# Side-chain requirements for an antibody Fv against flagellar FliJ

This site on the flagellar protein FliJ from Campylobacterales poses a problem of mixed chemistry. Its largely helical surface sets leucines and aromatic rings among lysines, glutamates and an arginine, so a binder has to cover nonpolar patches while accommodating charges of both signs.

Target sequence: MGKSRYEPLVKLKKKNLEEAERALIAANNEVAGASHSLNRAYEILATLHLPQSGSVRDLSQAKLMIRTQHETIERCKTALQEAEEKQRMMRERFNVSRIEFEKFSYLEVQEVNAKIKKIKAQEAKMLDEIGTLTYKRDNK

Starting antibody Fv: VH: QITLKESGPTLVKPTQTLTLTCTVSGFDLWYYGINWIRQPPGKALEWLGVIIDPDYARYNAAFMSRLTITKDNSKNQVVLTMNNMDPVDTATYYCARIDLRIPSGGMDYWGQGTLVTVSS VL: DIQMTQSPSSLSASVGDRVTITCKASQDIDTYLAWYQQKPGKAPKLLIYDADTLQTGVPDRFSGSGYGTDFTFTISSLQPEDIATYFCQQNYDYPYTFGQGTKLEIK

Co-folded model of the target and the binder:
């Protein structure tokens, strides 16, 4: 059976799919990391308390720590949102690459099947011609 | 209604680069390859190349060094670029589609063609 | 490159005649052979693909046959509108190649 005209394209699309898969895995890991950082930032905030009593300096320092932690939380939220957008883009790239690989893989299989069907049809036609020639000879 | 239309300059000077655009409508380029074919006046048809996918084009070796075909499915356009034009390249240029789902299929729809004259 | 040779290069026939054009490939091209009709000033029109499969909308007076290297195109009963040049084309391997054409005229 000869080579399919689509074989080079199937190999190219398989390579593209593997690259898209790696990019998606990397994006998934970035989301997981950003989500973990946000969760840790909330856990730290939960441990911060205003003193019940003390100096003005003590109260100001506690307020600064809480405000700084809120700023950290906002940065983590932004980082998570950016990671999630990248993940969405990589998922779309992966889905497109998968569909393209499946398309040309299917076209390659259909080419092979069409050749086999044609070979079987030619064999059946040849057998009919042999039978016809035998019949004509016997009837003469 | 399925249509293909070639557009671009009709007069080109020797050594210049020809750029032709095939604009398609009435079908999805996803399932189709686009061929470029030319016909010098009074002569046989000559296949230039095909693009099946943005990453997959095949060219006639006689033109391969100066020929590029690109496909943008989102714009329903295929672009032919041919460098270093010569008066022997004077011909009517056609784009034509093939159905990728039909392995032995022919070019079932053609553009009307555009005559490109190469002279000084 | 696969060379496609058509015979005859020109042909004159009467309305109602059976017309036969042959196309020979320089190597085995399976059934990867198409036939086109081209009228003056017009793009080619696909008539037959895969050696013997009639394109949609093409009258059934047109037919094709063949396998491997030898192919035949037939018009069973020539009509006045069939005046054209006819081309075979292989799409087995790149570059795709065309026969030189057969100019068909009415007597």
């Amino acid at each position: 059976m000869g080579k399919s005209r689509y074989e080079p394209l199937v190999k190219l699309k398989k390579k593209n799919l593997e690259e898209a898969e790696r990019a998606l895995i990397a994006a998934n890991n970035e989301v997981a990391g950003a989500s973990h950082s946000l969760n840790r930032a909330y856990e730290i905030l939960a441990t911060l308390h205003l003193p019940q009593s003390g100096s003005v300096r003590d109260l100001s320092q506690a307020k600064l720590m809480i405000r700084t932690q809120h700023e950290t939380i906002e940065r983590c939220k932004t980082a998570l949102q950016e990671a999630e957008e990248k993940q969405r883009m990589m998922r779309e790239r992966f889905n497109v690459s998968r569909i393209e690989f499946e398309k040309f893989s299917y076209l390659e299989v259909q080419e092979v099947n069409a050749k086999i069907k044609k070979i079987k049809a030619q064999e059946a036609k040849m057998l009919d011609e042999i039978g016809t020639l035998t019949y004509k000879r016997d009837n003469k | 209604q399925i249509t293909l239309k070639e557009s671009g300059p009709t007069l080109v000077k020797p050594t210049q680069t020809l750029t032709l655009t095939c604009t398609v409508s009435g079908f999805d380029l996803w399932y189709y390859g686009i061929n470029w074919i030319r016909q010098p006046p009074g002569k046989a048809l000559e296949w230039l190349g095909v693009i099946i996918d943005p990453d997959y084009a095949r060219y006639n070796a006689a033109f391969m060094s100066r020929l590029t075909i690109t496909k943008d499915n989102s714009k329903n356009q295929v672009v032919l670029t041919m460098n270093n034009m010569d008066p022997v390249d004077t011909a009517t240029y056609y784009c034509a589609r093939i159905d990728l789902r039909i392995p032995s299929g022919g070019m079932d729809y053609w553009g009307q063609g555009t005559l490109v004259t190469v002279s000084s | 490159d696969i060379q496609m040779t058509q015979s005859p290069s020109s042909l004159s026939a009467s309305v109602g005649d059976r017309v036969t054009i042959t196309c020979k490939a320089s190597q085995d091209i399976d059934t990867y052979l198409a036939w086109y009709q081209q009228k003056p000033g017009k793009a080619p029109k696909l008539l037959i693909y895969d050696a013997d499969t009639l394109q949609t909308g093409v009258p059934d007076r047109f037919s094709g046959s063949g396998y491997g290297t030898d192919f035949t195109f037939t018009i069973s009963s020539l009509q006045p509108e069939d005046i054209a040049t006819y081309f075979c084309q292989q799409n087995y391997d790149y570059p795709y190649t065309f026969g030189q054409g057969t100019k068909l005229e009415i007597k």

All structures and effects on binding described here come from computation, not experiment. Each variant is made from the current lead, the best design so far, and compared with it. Binder residues are labelled heavy or light, and numbering is sequential along each chain.

## 1. Heavy Tyr56His

With heavy Tyr56His, predicted target engagement is comparable to that of the starting design, which remains the lead. In CDR-H2, the tyrosine rests against target Pro8 and Leu9, whereas the smaller histidine keeps only Leu9. Contacts also shift elsewhere: heavy Tyr31 reaches target Leu107, for example, and heavy Trp30 leaves target Glu100. The Pro8 contact appears dispensable, at least alongside these adjustments.

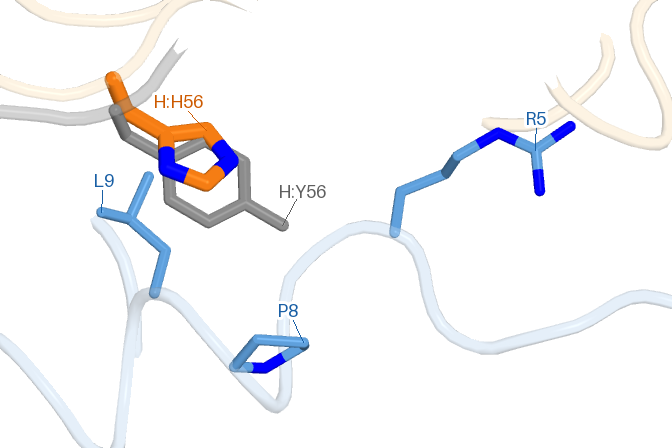
Heavy Tyr56His, with the old side chain in gray, the new one in orange, and target Arg5, Pro8 and Leu9 in blue. Only one of the repeated predictions is pictured each time, with dashes for its possible hydrogen bonds; the text goes by what most predictions agree on, which may be fewer bonds.

## 2. Light Asp50Ala

Light Asp50Ala against the current lead is a tie in predicted binding, and the change is not kept. The CDR-L2 aspartate forms both a salt bridge and a backbone hydrogen bond with target Lys118. Alanine gives up the charge pair but preserves the hydrogen bond. This salt bridge therefore seems to add little, as is common when water competes for the charged groups.

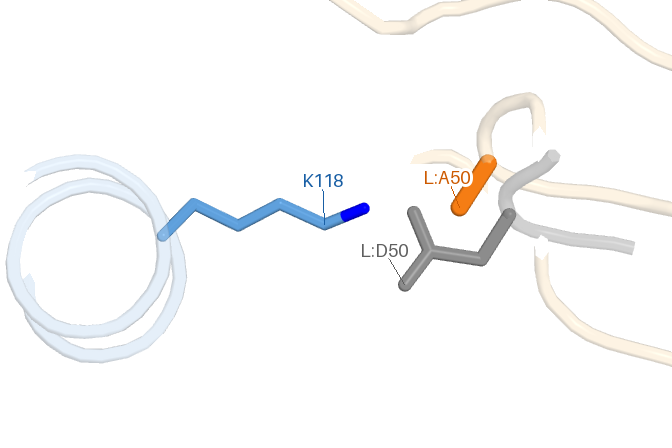
Light Asp50Ala beside target Lys118.

## 3. Heavy Asp53Ile

The heavy Asp53Ile variant has far lower predicted affinity than the current lead and is set aside. This CDR-H2 aspartate lies against target Leu9 and Phe104 and pairs with target Lys13, although it is also near the like charge of target Glu100. With isoleucine, the binder cannot be placed reliably. A likely reading is that the Lys13 salt bridge matters more than added hydrophobicity or relief from repulsion, though the branched side chain may also fit poorly.

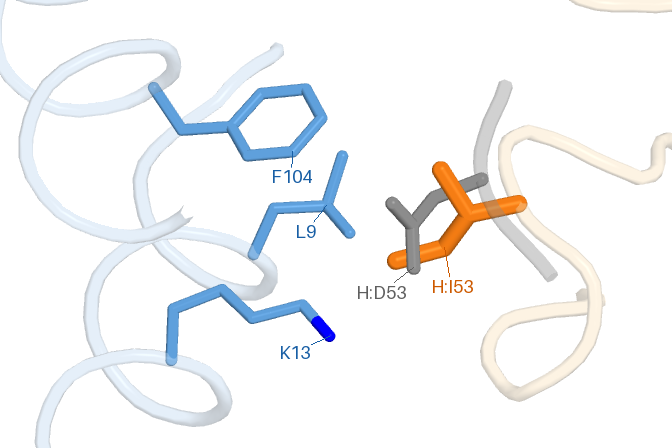
Heavy Asp53Ile with target Leu9, Lys13 and Phe104.

## 4. Light Asp50Ile/Asn91Ser

When light Asp50Ile/Asn91Ser is introduced, predicted binding declines, and the current lead stands. Beforehand, light Asp50 pairs with target Lys118, and light Asn91 in CDR-L3 only grazes target Arg5. The variant has no dependable binding geometry. Since alanine is tolerated at light position 50, loss of that salt bridge is an unlikely sole cause. The bulk of isoleucine, the serine, or both could be responsible.

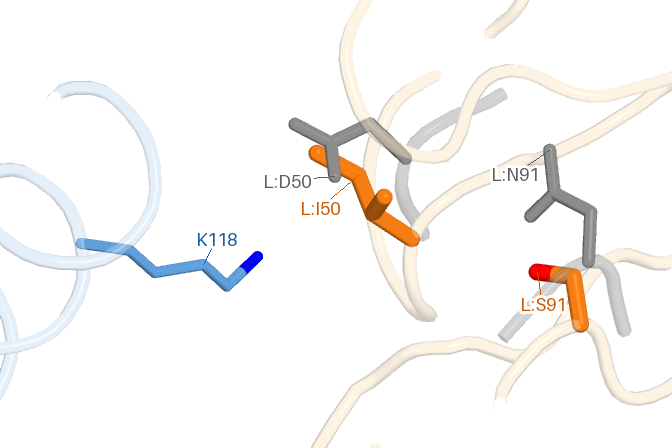
Light Asp50Ile/Asn91Ser, shown with target Lys118.

## 5. Light Tyr32Lys

Under light Tyr32Lys, modelled binding is far worse, so the tyrosine stays. This CDR-L1 residue hydrogen-bonds to target Glu111 and lies against target Lys115. Lysine could in principle pair with the glutamate, but it removes the ring and brings a positive charge toward a lysine-rich stretch of helix. Either effect might explain the result, although the variant's placement is too uncertain to show new contacts.

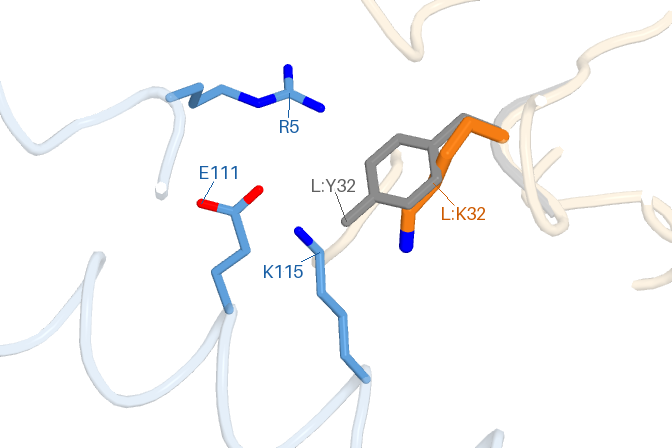
Light Tyr32Lys laid onto the earlier design's pose, with target Arg5, Glu111 and Lys115.

## 6. Heavy Trp30Asp

If the binder undergoes heavy Trp30Asp, its complex is expected to form about as readily, and the current lead is retained. The CDR-H1 tryptophan covers target Ile99, Glu100 and Lys103. Aspartate loses this packing but keeps the backbone hydrogen bond to Lys103. Meanwhile, heavy Tyr31 settles against that lysine, and heavy Ile102 gains a backbone hydrogen bond to target Arg5. These gains may compensate, or the indole may contribute less than its size suggests.

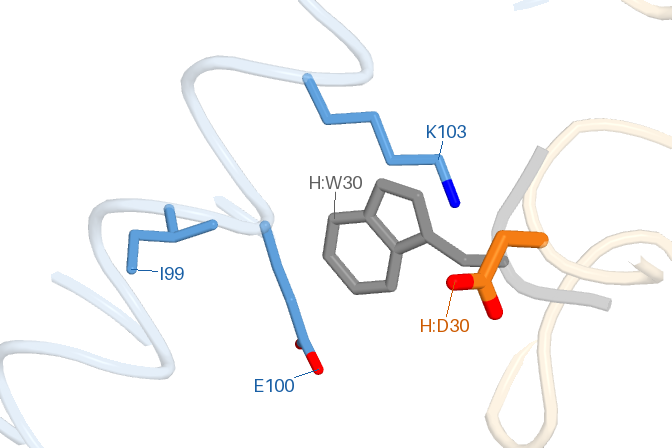
Heavy Trp30Asp with target Ile99, Glu100 and Lys103.

## 7. Heavy Tyr31Trp

Heavy Tyr31Trp improves predicted target engagement, and this variant becomes the current lead. The CDR-H1 tyrosine only brushes target Lys103, whereas tryptophan lies across Lys103, Tyr106 and Leu107. Its larger ring system plausibly suits the nonpolar patch formed by the lysine's methylene groups and the residues one helical turn along. The gain comes despite loss of the backbone hydrogen bond between light Asp50 and target Lys118.

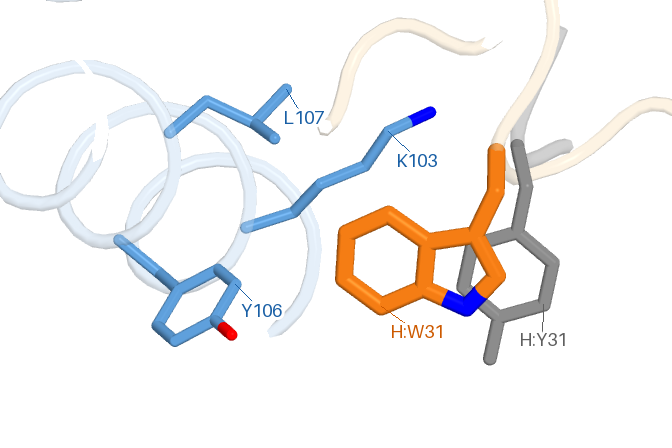
Heavy Tyr31Trp with target Lys103, Tyr106 and Leu107.

## 8. Light Tyr32Trp

Light Tyr32Trp ties with the current lead in computed binding and is not carried forward. In this lead, the tyrosine makes only glancing contact with target Lys115 and Lys118. Tryptophan meets target Arg5, Glu111 and Lys115, while heavy Tyr56, light Asn91 and light Tyr94 also gain contacts with that arginine. In CDR-H3, however, heavy Leu100 loses its backbone hydrogen bond to target Tyr6, and heavy Arg101 leaves target Leu107. Gains and losses appear to cancel.

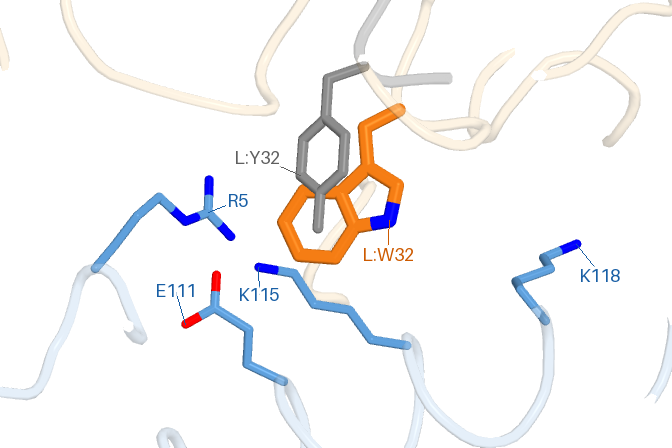
Light Tyr32Trp with target Arg5, Glu111, Lys115 and Lys118.

## 9. Heavy Asp53Asn/Tyr56Arg

For heavy Asp53Asn/Tyr56Arg, predicted affinity is far lower than for the current lead, and neither change is kept. Asparagine removes the charge that pairs with target Lys13, while arginine puts a cation where a ring rests on target Pro8 and Leu9. No reliable complex emerges. The result agrees with heavy Asp53Ile in suggesting a need for the acid, but the arginine may share the responsibility.

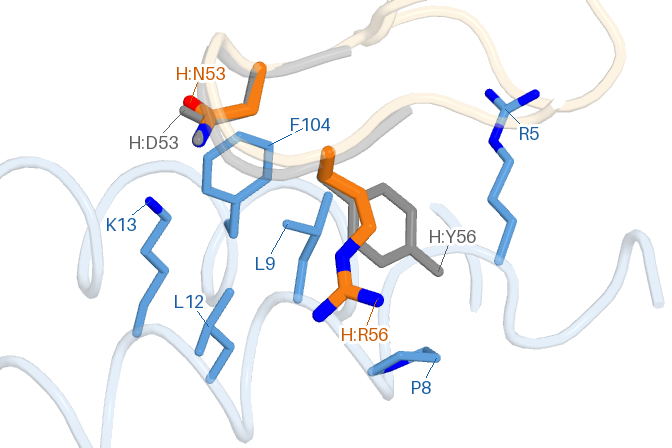
Heavy Asp53Asn/Tyr56Arg with target Arg5, Pro8, Leu9, Leu12, Lys13 and Phe104.

## 10. Heavy Ile52Lys/Asp55Gln

When heavy Ile52Lys/Asp55Gln enters the current lead, predicted binding falls sharply, and the variant is dropped. In the lead's CDR-H2, the isoleucine contacts target Phe104 and the aspartate forms a salt bridge with target Lys13. The changes place a charge at a nonpolar contact and remove an acid beside a lysine. Both are plausible liabilities, but they occur together and leave no trustworthy pose to inspect.

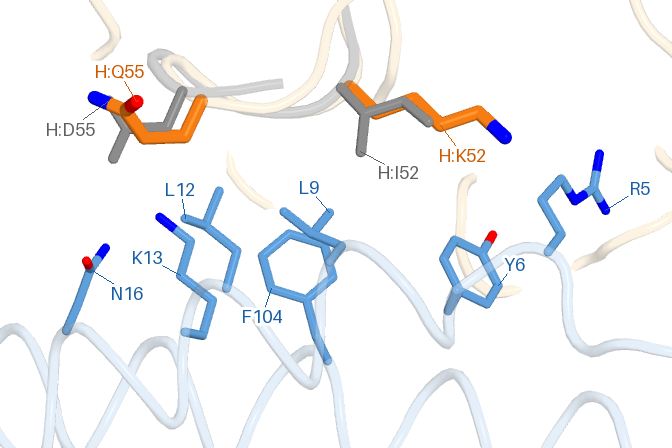
Heavy Ile52Lys/Asp55Gln laid onto the earlier design's pose, with target residues including Leu9, Lys13, Asn16 and Phe104.

## 11. Heavy Asp55Glu

Under heavy Asp55Glu, modelled binding is better, and the change joins the current lead. Glutamate preserves the salt bridge with target Lys13 and adds a hydrogen bond to target Asn16. The extra methylene probably supplies the reach to engage both residues, which lie a helical turn apart. That benefit seems to outweigh a new proximity to the negative charge of target Glu100.

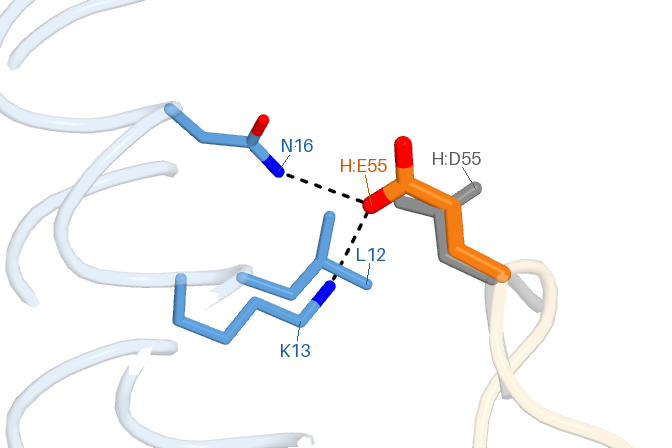
Heavy Asp55Glu with target Leu12, Lys13 and Asn16.

## 12. Heavy Trp31Glu

If the binder undergoes heavy Trp31Glu, the complex is expected to form much less readily, so tryptophan is retained. Glutamate abandons target Tyr106 and Leu107 and scarcely reaches target Lys103, forming no salt bridge with it. Packing is also lost between heavy Trp30 and target Glu100, heavy Ile52 and target Leu9, and heavy Leu100 and target Tyr6. Together with the tyrosine comparison, this suggests that the position rewards broad nonpolar coverage.

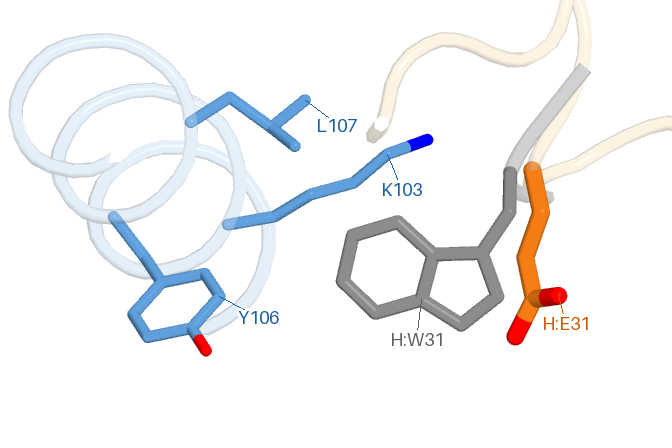
Heavy Trp31Glu with target Lys103, Tyr106 and Leu107.

## 13. Heavy Gly33Ala/light Asn91Asp

With heavy Gly33Ala/light Asn91Asp, predicted target engagement improves, and both changes pass into the current lead. Light position 91 exchanges a backbone hydrogen bond with target Arg5 for a salt bridge, and light Asp30 gains a salt bridge with target Lys115. Heavy position 33, in CDR-H1, has no persistent target contact as either residue. The charge pairs offer a plausible explanation, but alanine could influence loop shape, and neither change is tested alone.

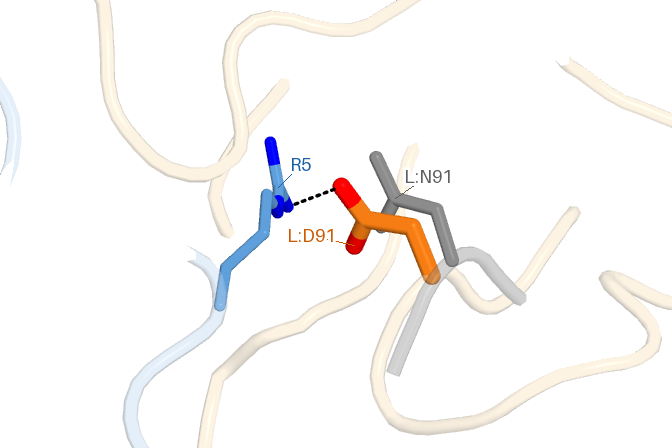
Light Asn91Asp beside target Arg5.

## 14. Heavy Ser104Asp/light Asp30Gln

Between heavy Ser104Asp/light Asp30Gln and the current lead, predicted binding is a tie, and the lead is unchanged. In CDR-H3, a serine that skims target Arg5 becomes an aspartate near the like charge of target Glu111. In CDR-L1, glutamine loses the salt bridge to target Lys115 and only brushes target Met1 and Gly2. Heavy Pro103 gains contact with target Gln110, while heavy Trp31 loses target Leu107. These mostly unfavorable shifts do not readily explain the tie.

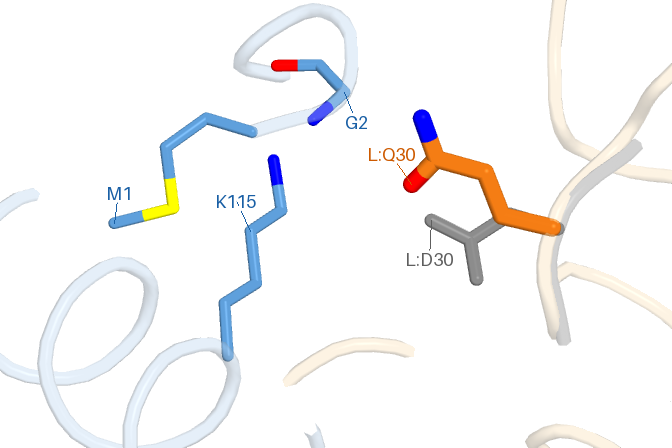
Light Asp30Gln with target Met1, Gly2 and Lys115.

## Final design

The best design overall is variant 13, which carries heavy Tyr31Trp/Gly33Ala/Asp55Glu and light Asn91Asp. Its predicted binding is far better than that of the start, and its interface is modelled with moderate confidence.

Final sequence: VH: QITLKESGPTLVKPTQTLTLTCTVSGFDLWWYAINWIRQPPGKALEWLGVIIDPEYARYNAAFMSRLTITKDNSKNQVVLTMNNMDPVDTATYYCARIDLRIPSGGMDYWGQGTLVTVSS VL: DIQMTQSPSSLSASVGDRVTITCKASQDIDTYLAWYQQKPGKAPKLLIYDADTLQTGVPDRFSGSGYGTDFTFTISSLQPEDIATYFCQQDYDYPYTFGQGTKLEIK

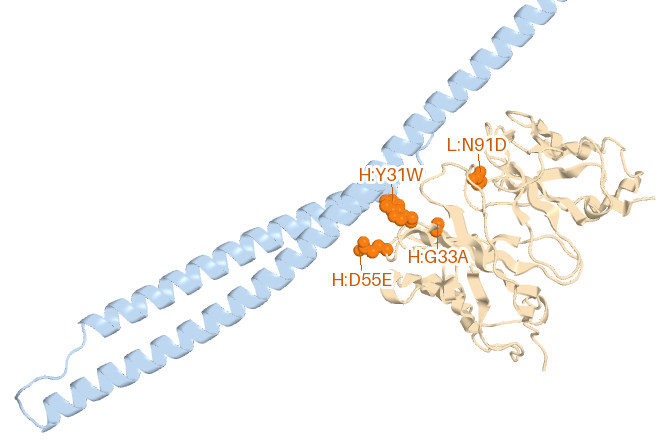
The final complex, with the target in pale blue, the binder in pale orange, and side chains that differ from the start as orange spheres.

## What this target wants from a binder

The predictions favor a large aromatic side chain at heavy position 31, covering target Lys103, Tyr106 and Leu107. They also favor acids at heavy positions 53 and 55 around target Lys13, with glutamate at 55 reaching target Asn16. Paired changes give more tentative support to a nonpolar heavy residue 52 against target Phe104, and to an acidic light residue 91 at target Arg5, accompanied by heavy Ala33. Light position 32 accepts either tyrosine or tryptophan.

Some contacts look replaceable, since heavy Trp30Asp, heavy Tyr56His and light Asp50Ala each leave predicted binding about level. The predictions argue against trading the ring at heavy position 31 for an acid, placing lysine at light position 32, or making CDR-H2 less acidic where it faces target Lys13.